Biochemist: The target is a DUF4325 domain-containing protein from Pasteurellaceae, possibly just one domain of it, and the binder is a 75-residue minibinder.

Target sequence: MNTKYINVAKDFSPKAFGRTEEHGPFNGTKFRKEFLEPIWKDYDRIEVDFSDFDASPGSTFLSGAFLMLVTKDNYSYDEVKNKLVILPKDSVFPSSVDLLLERVKPNA

Starting binder: EPNESKLGSSEEQFNFGERIFEQYVLENPNVTKEELVEYGKKVFKERGYPPEKFTKAIENISSEEMEIFGFNPDQ

In silico complex, binder last:
């Protein structure tokens, strides 16, 4: 199993917020296209760590970064769910991303 | 940009506003837009943030994102 680790605050921006360029320069869509899409097929597991924020990104960022892998990039729900590991595990981020992905979960 | 370090940056205020939206809508699935805005402005004021920053934060939330959280601004 090959794993990629990404710290969003340190590797992308400590000022990450928003879904698209309309919200700001360090938005979730930019993170998806620059940090996830280029490496998606190279790794079995991608760890995305939201430590080190003074004000953590909200659901608009998470939507642009992760939900849109399914809704815009047409990756399967199962692939996204199984490959992404949201950290820290004891934070609100894993459940926040799970909540977003549940909206696009295919029927049984 | 004006220095608001004691009150948090604009990015911090925006992210806080989104967190208020998420939590309140999940806890209050039938909340109206007016009720949400009133609540968010109150929380921003209590935090020392400009209340208008909450309004701007939710104005940037798309209809698609609102639907993901089960929020209907026309209800």
């Amino acid at each position: 199993m090959n794993t990629k680790y990404i710290n969003v605050a340190k590797d992308f921006s400590p000022k990450a917020f928003g879904r698209t360029e309309e919200h700001g320069p360090f938005n979730g869509t930019k993170f998806r296209k620059e940090f996830l899409e280029p490496i998606w097929k190279d790794y079995d597991r991608i760890e995305v760590d939201f430590s080190d924020f003074d004000a953590s990104p909200g659901s608009t960022f998470l939507s642009g970064a992760f939900l849109m892998l399914v809704t815009k990039d047409n990756y399967s729900y199962d692939e996204v769910k199984n490959k992404l590991v949201i950290l820290p595990k004891d934070s609100v981020f894993p459940s926040s991303v799970d909540l977003l992905l549940e909206r696009v979960k295919p029927n049984a | 940009e004006p220095n608001e370090s004691k009150l948090g940056s604009s990015e911090e205020q925006f992210n806080f506003g989104e967190r208020i939206f998420e939590q309140y809508v999940l806890e209050n699935p039938n909340v109206t837009k007016e009720e949400l805005v009133e609540y968010g402005k109150k929380v921003f004021k209590e935090r020392g943030y400009p209340p208008e920053k909450f309004t701007k934060a939710i104005e940037n939330i798309s209809s698609e994102e609102m639907e993901i959280f089960g929020f209907n601004p026309d209800q």

What is the site like?

Structural biologist: It spans target loops carrying Phe17, Arg19 and His23, a helical stretch with Ser59, Thr60 and Ser63, and a helical patch with Leu99, Leu100 and Arg103. All structures and outcomes here are computed rather than measured, so experiments might disagree.

Biochemist: Trial 1 makes the binder swaps Glu22Ser, Ser62Gln, Glu65Tyr and Phe69Glu. What happens?

Structural biologist: It ranks lower than the start. The swaps fall in helix 1, a loop and helix 4, but neither design docks reliably, so contacts cannot explain the difference.

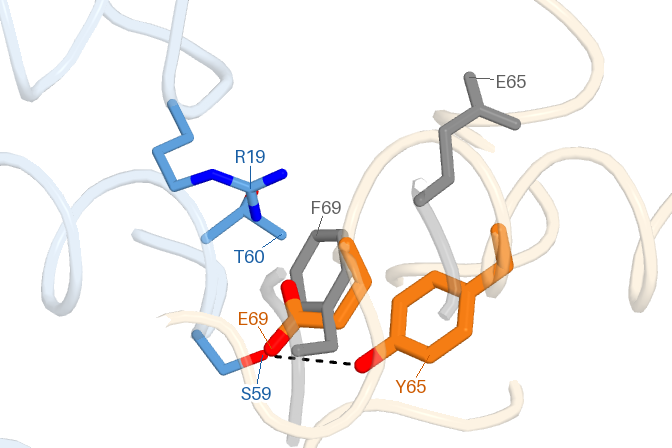
Phe69Glu and Glu65Tyr near target Arg19, Ser59 and Thr60, with the old binder laid onto the new pose (old side chains gray, new orange, target blue). Only one of the repeated predictions is pictured each time, with dashes for its possible hydrogen bonds; the text follows the consensus of the predictions, so the two can differ.

Biochemist: Trial 2 tries Glu64Ile on the starting design.

Structural biologist: That ranks higher and becomes the running best. The binder now takes a defined pose, although its Ile64, in helix 4, makes no consistent target contact. Losing a charge or favoring the helix might help indirectly.

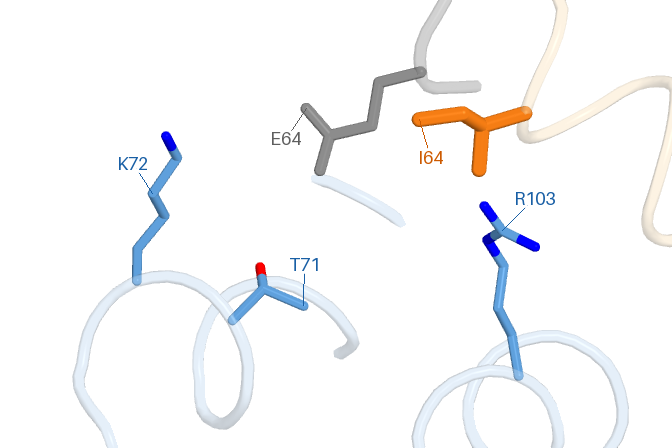
Glu64Ile with target Thr71, Lys72 and Arg103.

Biochemist: What about Asn60Met with Glu67Ser, in trial 3?

Structural biologist: Predicted affinity rises sharply, and both are kept. In binder helix 3, Met60 retains asparagine's backbone hydrogen bond to target Arg19 and its contact with His23, adding a backbone bond to His23 and packing against target Glu22. In helix 4, Ser67 replaces a salt bridge to target Arg103 with hydrogen bonds, one involving backbone. Binder Phe14 and Ile61 also gain contacts with target His23 and Thr60, respectively. Flexible methionine may suit that target loop, but neither swap is tested alone.

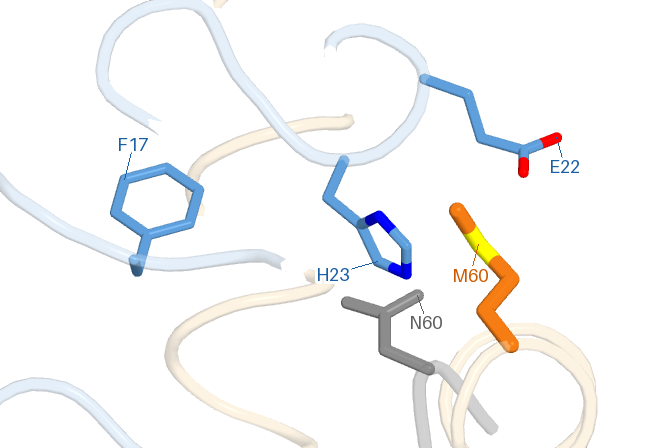
Asn60Met with target Phe17, Glu22 and His23.

Biochemist: Trial 4 combines Phe14Ala, Asn15Ala, Glu65Ala and Ile68Gly.

Structural biologist: It ranks far lower, with no reliable placement. In the running best, binder Phe14 and Asn15 rest against target Phe17, Glu65 forms a salt bridge with target Arg19, and Ile68 covers target Leu99 and Leu100. Trimming all four probably strips support from helices 1 and 4 at once.

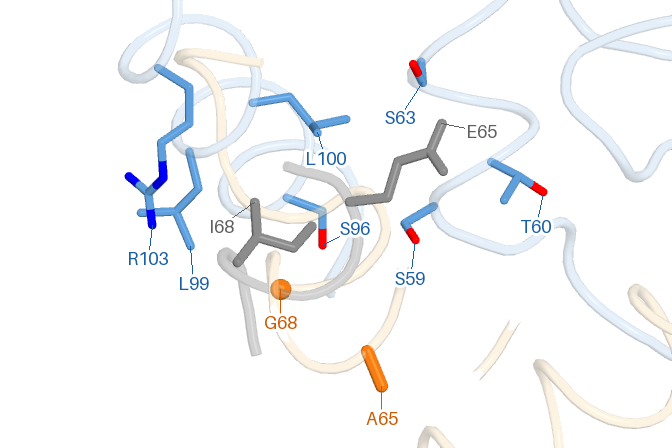
Glu65Ala and Ile68Gly overlaid on the earlier pose, with target Ser63, Leu99 and Leu100.

Biochemist: And trial 5, Glu11Ala with Glu65Val?

Structural biologist: Predicted affinity falls steeply, and the pose becomes uncertain. Binder Glu11, in helix 1, normally lies against target Phe17 and Gly24, and alanine has less reach. Valine cannot reproduce Glu65's salt bridge or its hydrogen bond to target Ser63. Either loss could matter.

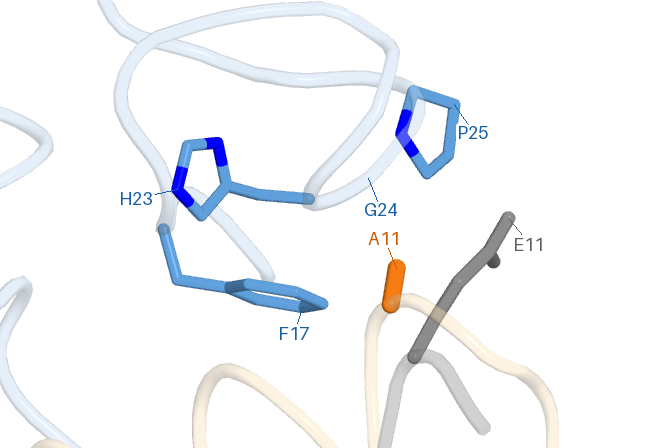
Glu11Ala overlaid on the earlier pose, with target Phe17 and Gly24.

Biochemist: Trial 6 brings Glu18Tyr, Arg19Ile, Ser62Trp and Phe69Gln.

Structural biologist: This ranks far lower and has no clear docking position. Before the swaps, binder Glu18 hydrogen-bonds to the backbone of target Ser59 and Thr60, an arrangement tyrosine would struggle to copy. The binder's Arg19 contacts target Ala55, its Ser62 grazes target Arg19, and its Phe69 meets target Ser59, so the cause could be shared.

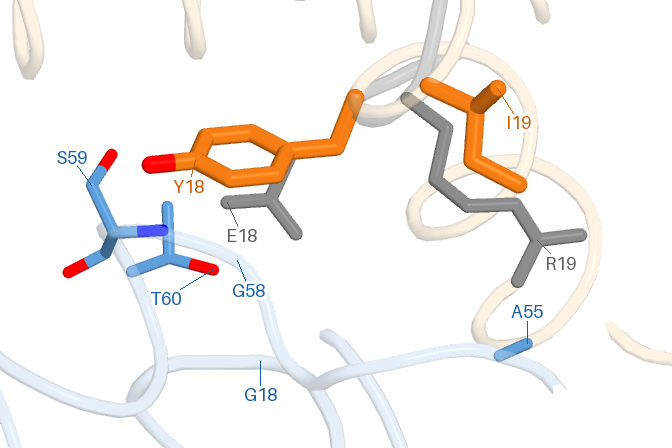
Glu18Tyr and Arg19Ile overlaid on the earlier pose, with target Ala55, Ser59 and Thr60.

Biochemist: What does Glu11Lys do alone, in trial 7?

Structural biologist: There is a large fall in predicted affinity. Lysine is long enough to offer similar packing against target Phe17 and Gly24, yet no dependable pose emerges. The charge reversal may be responsible, although Glu11 has no salt bridge to lose.

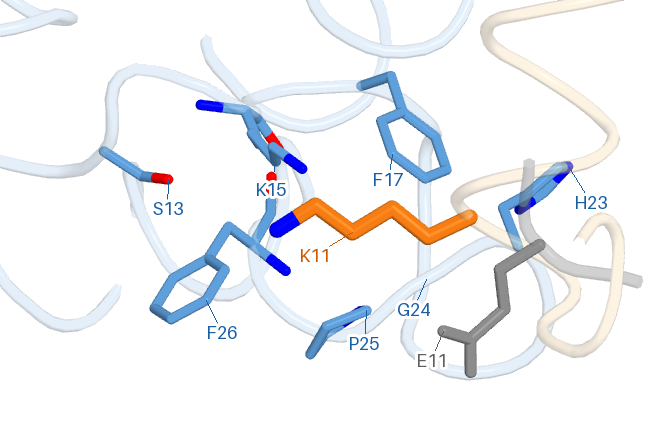
Glu11Lys overlaid on the earlier pose, with target Lys15, Phe17 and Gly24.

Biochemist: And Glu11Gln, in trial 8?

Structural biologist: It also ranks far lower, and its placement is unresolved. Glutamine keeps roughly glutamate's shape without the charge, which suggests that the negative charge matters in this design, beyond the packing against target Phe17 and Gly24.

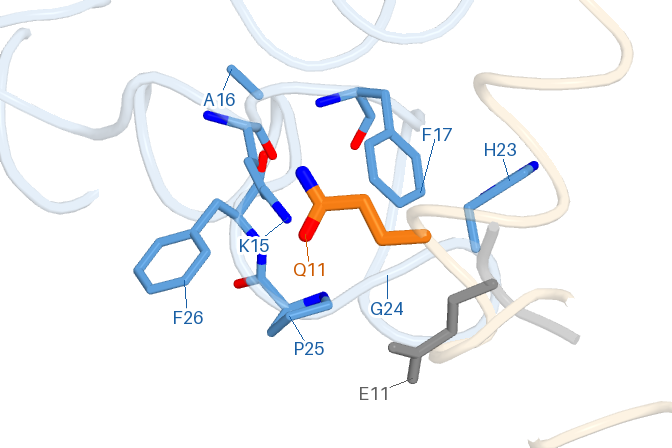
Glu11Gln overlaid on the earlier pose, with target Lys15, Phe17 and Gly24.

Biochemist: Trial 9 has Ser10Thr, Glu11Met, Met60His and Ser67Trp.

Structural biologist: Predicted affinity falls a long way, leaving no trustworthy pose. Binder Ser10 has no stable contact to lose, but the other swaps alter residues facing target Phe17, His23 and Arg103. Tryptophan may be too bulky to replace serine beside Arg103, though losing Glu11 could be enough.

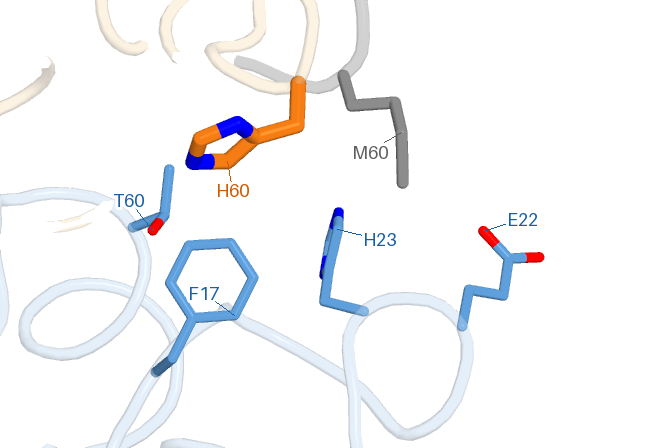
Met60His with target Phe17, Glu22, His23 and Thr60.

Biochemist: How do Glu11Tyr, Met60Thr, Ser62Asp and Ile68Asp fare in trial 10?

Structural biologist: Together they rank far lower, again without a settled pose. Besides replacing binder Glu11 and shortening Met60, they put a charge where Ile68 meets target Leu99 and Leu100. Burying aspartate against leucines is usually costly, but its share here is unknown.

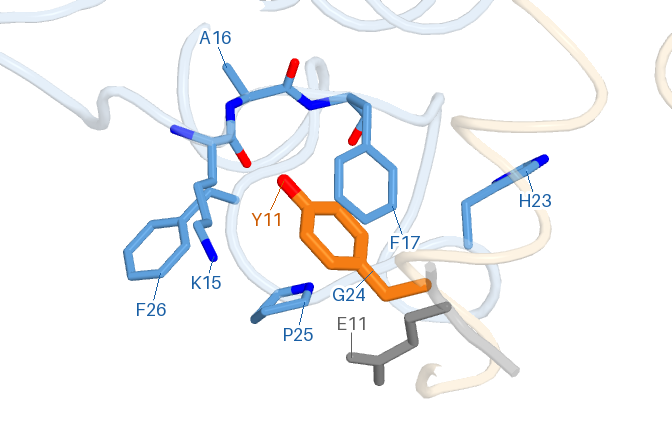
Glu11Tyr overlaid on the earlier pose, with target Phe17, His23 and Gly24.

Biochemist: Trial 11 has Asn15Gln, Thr55Val, Glu59Ser and Phe69Tyr.

Structural biologist: Predicted affinity rises, and all four enter the running best. Binder Tyr69 keeps the ring contact with target Ser59 and adds a hydrogen bond to its backbone, a plausible benefit of the hydroxyl. Binder Ile68 also reaches that serine, while binder Glu18 and Glu22 each lose a hydrogen bond to it. Gln15 still lies against target Phe17, and binder positions 55 and 59, in helix 3, make no lasting contact before or after. No single swap can take the credit.

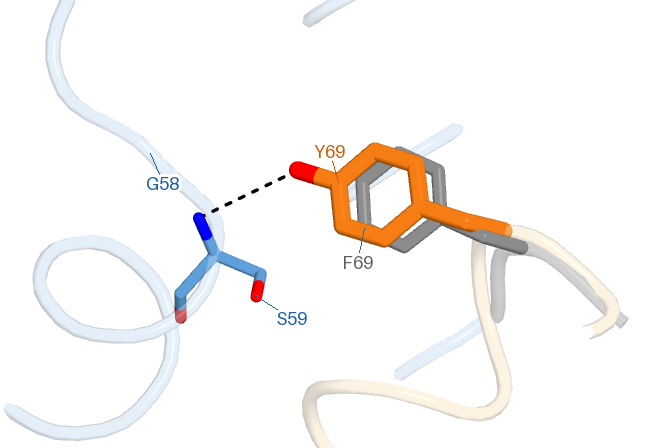
Phe69Tyr with target Gly58 and Ser59.

Biochemist: What about Gln13His, in trial 12?

Structural biologist: The ranking is essentially unchanged, so Gln13 stays. Neither side chain at this helix 1 position engages the target steadily, and binder Glu11 merely shifts a contact from target Gly24 to Pro25.

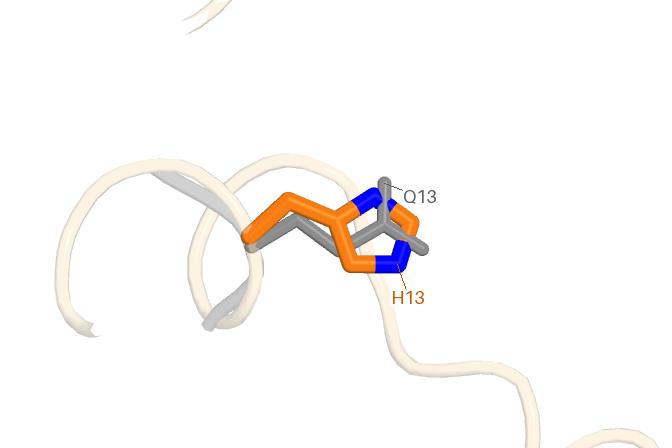
Gln13His, with no target residue near enough to draw.

Biochemist: Trial 13 combines Phe14Ile, Gln15Glu, Glu18His and Met60Phe.

Structural biologist: It ranks far lower. Binder Phe14 packs against target Phe17, His23 and Thr60, whereas Ile14 only brushes the target. His18 gives up glutamate's hydrogen bonds to target Thr60 and leans on Phe17, which Glu15 still touches. Phe60 loses methionine's backbone bond to target His23 and its contact with target Glu22. The interface seems to loosen in several places.

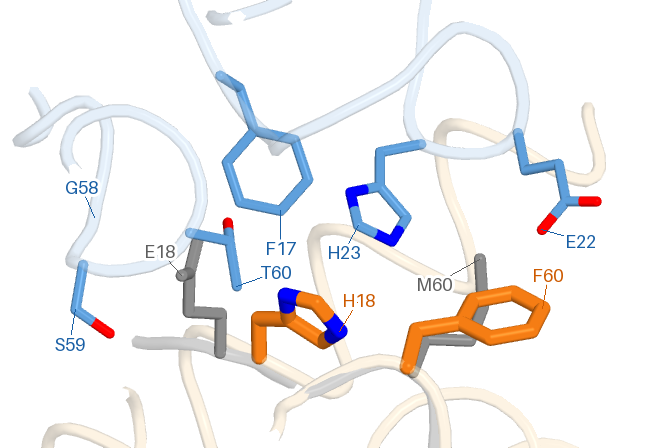
Met60Phe and Glu18His with target Phe17, Glu22, His23 and Thr60.

Biochemist: And Glu11Phe with Glu18Lys, in trial 14?

Structural biologist: Predicted affinity falls sharply, and the binder cannot be placed with confidence. Helix 1 loses two negative charges, and lysine cannot accept hydrogen bonds from target Thr60 as glutamate can. Both swaps may contribute.

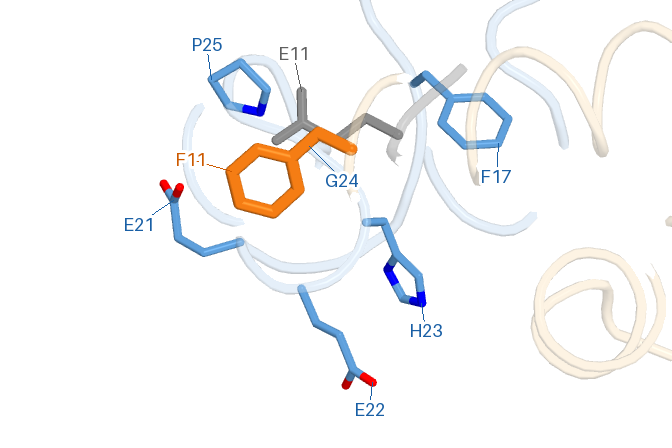
Glu11Phe with target Phe17, His23 and Gly24.

Biochemist: Trial 15 takes Glu18His by itself.

Structural biologist: That alone ranks far lower. Glutamate sits against target Gly58 and hydrogen-bonds to both the backbone and side chain of Thr60, while histidine contacts target Phe17 instead. Binder Glu11 and Phe14 lose packing too, and a new salt bridge from binder Lys56 to target Glu22 does not compensate. I infer that Glu18 holds helix 1 in register.

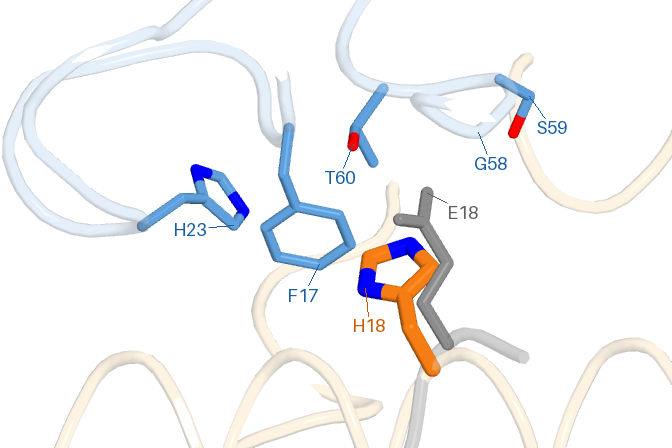
Glu18His with target Phe17, Gly58 and Thr60.

Biochemist: Trial 16 pairs Glu11Gln with Ser67Arg.

Structural biologist: The pair ranks lower. Binder Gln11 keeps the contacts with target Phe17 and Gly24 and adds His23, while Arg67 trades a hydrogen bond to target Arg103 for a likely repulsion between positive charges. The pose survives here, unlike with Glu11Gln in trial 8, so that swap's effect seems to depend on the surrounding sequence.

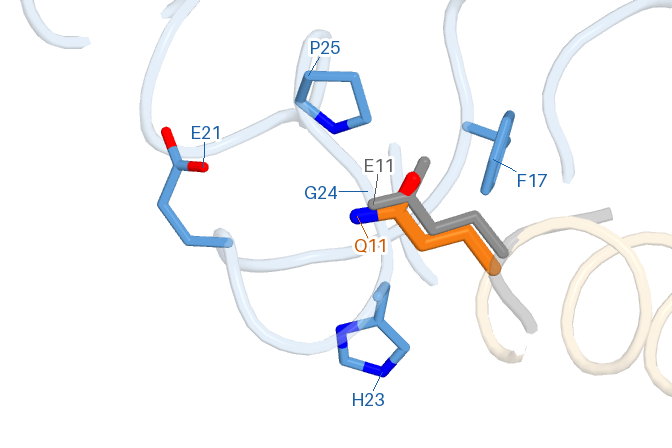
Glu11Gln with target Phe17, His23 and Gly24.

Biochemist: What happens with Glu11Met and Ile61Met in trial 17?

Structural biologist: Predicted affinity falls. Binder Met11 still meets target Phe17 and Gly24, and Met61, in a loop, still meets target Thr60. However, binder Phe14 loses contact with target His23 and Thr60, and Glu18 shifts its packing from target Gly58 to Phe17. Swaps can apparently preserve their own contacts while unsettling others.

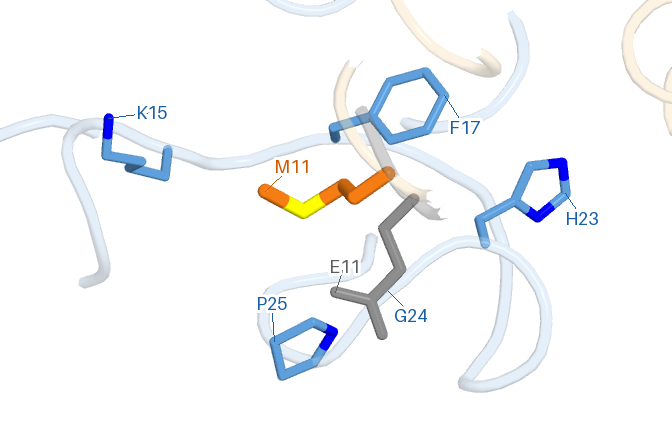
Glu11Met with target Lys15, Phe17 and Gly24.

Biochemist: Which design comes out best overall?

Structural biologist: The one from trial 11, which ranks far higher than the start and has a confidently predicted interface. It carries Asn15Gln, Thr55Val, Glu59Ser, Asn60Met, Glu64Ile, Glu67Ser and Phe69Tyr.

Final binder: EPNESKLGSSEEQFQFGERIFEQYVLENPNVTKEELVEYGKKVFKERGYPPEKFVKAISMISSIEMSIYGFNPDQ

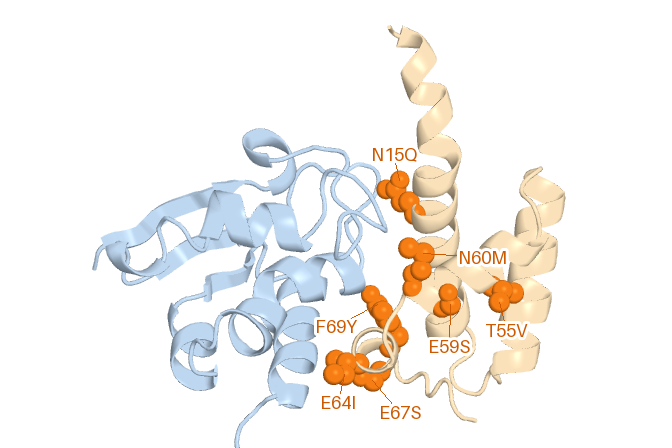
The whole final complex, with the target pale blue, the binder pale orange and side chains that differ from the start as orange spheres.

Biochemist: So what does this target want from a binder?

Structural biologist: In binder helix 1, the predictions favor glutamate at 18 to hydrogen-bond with target Thr60, and glutamate at 11 beside target Phe17 and Gly24. Single swaps support both, as well as isoleucine over glutamate at 64, which in the final design rests against target Arg103.

The other preferences come from contacts and combined swaps, so they are less certain. The predictions favor aromatic Phe14 and flexible Met60 against the target's His23 loop. Along binder helix 4, they favor acidic Glu65 for target Arg19 and Ser63, small polar Ser67 for target Arg103, hydrophobic Ile68 for the target's leucine patch, and Tyr69 for the backbone of target Ser59. They argue against replacing Glu11 or Glu18 and, more tentatively, against shrinking Phe14, removing the acid at 65, placing a positive charge at 67, or making position 68 tiny or charged.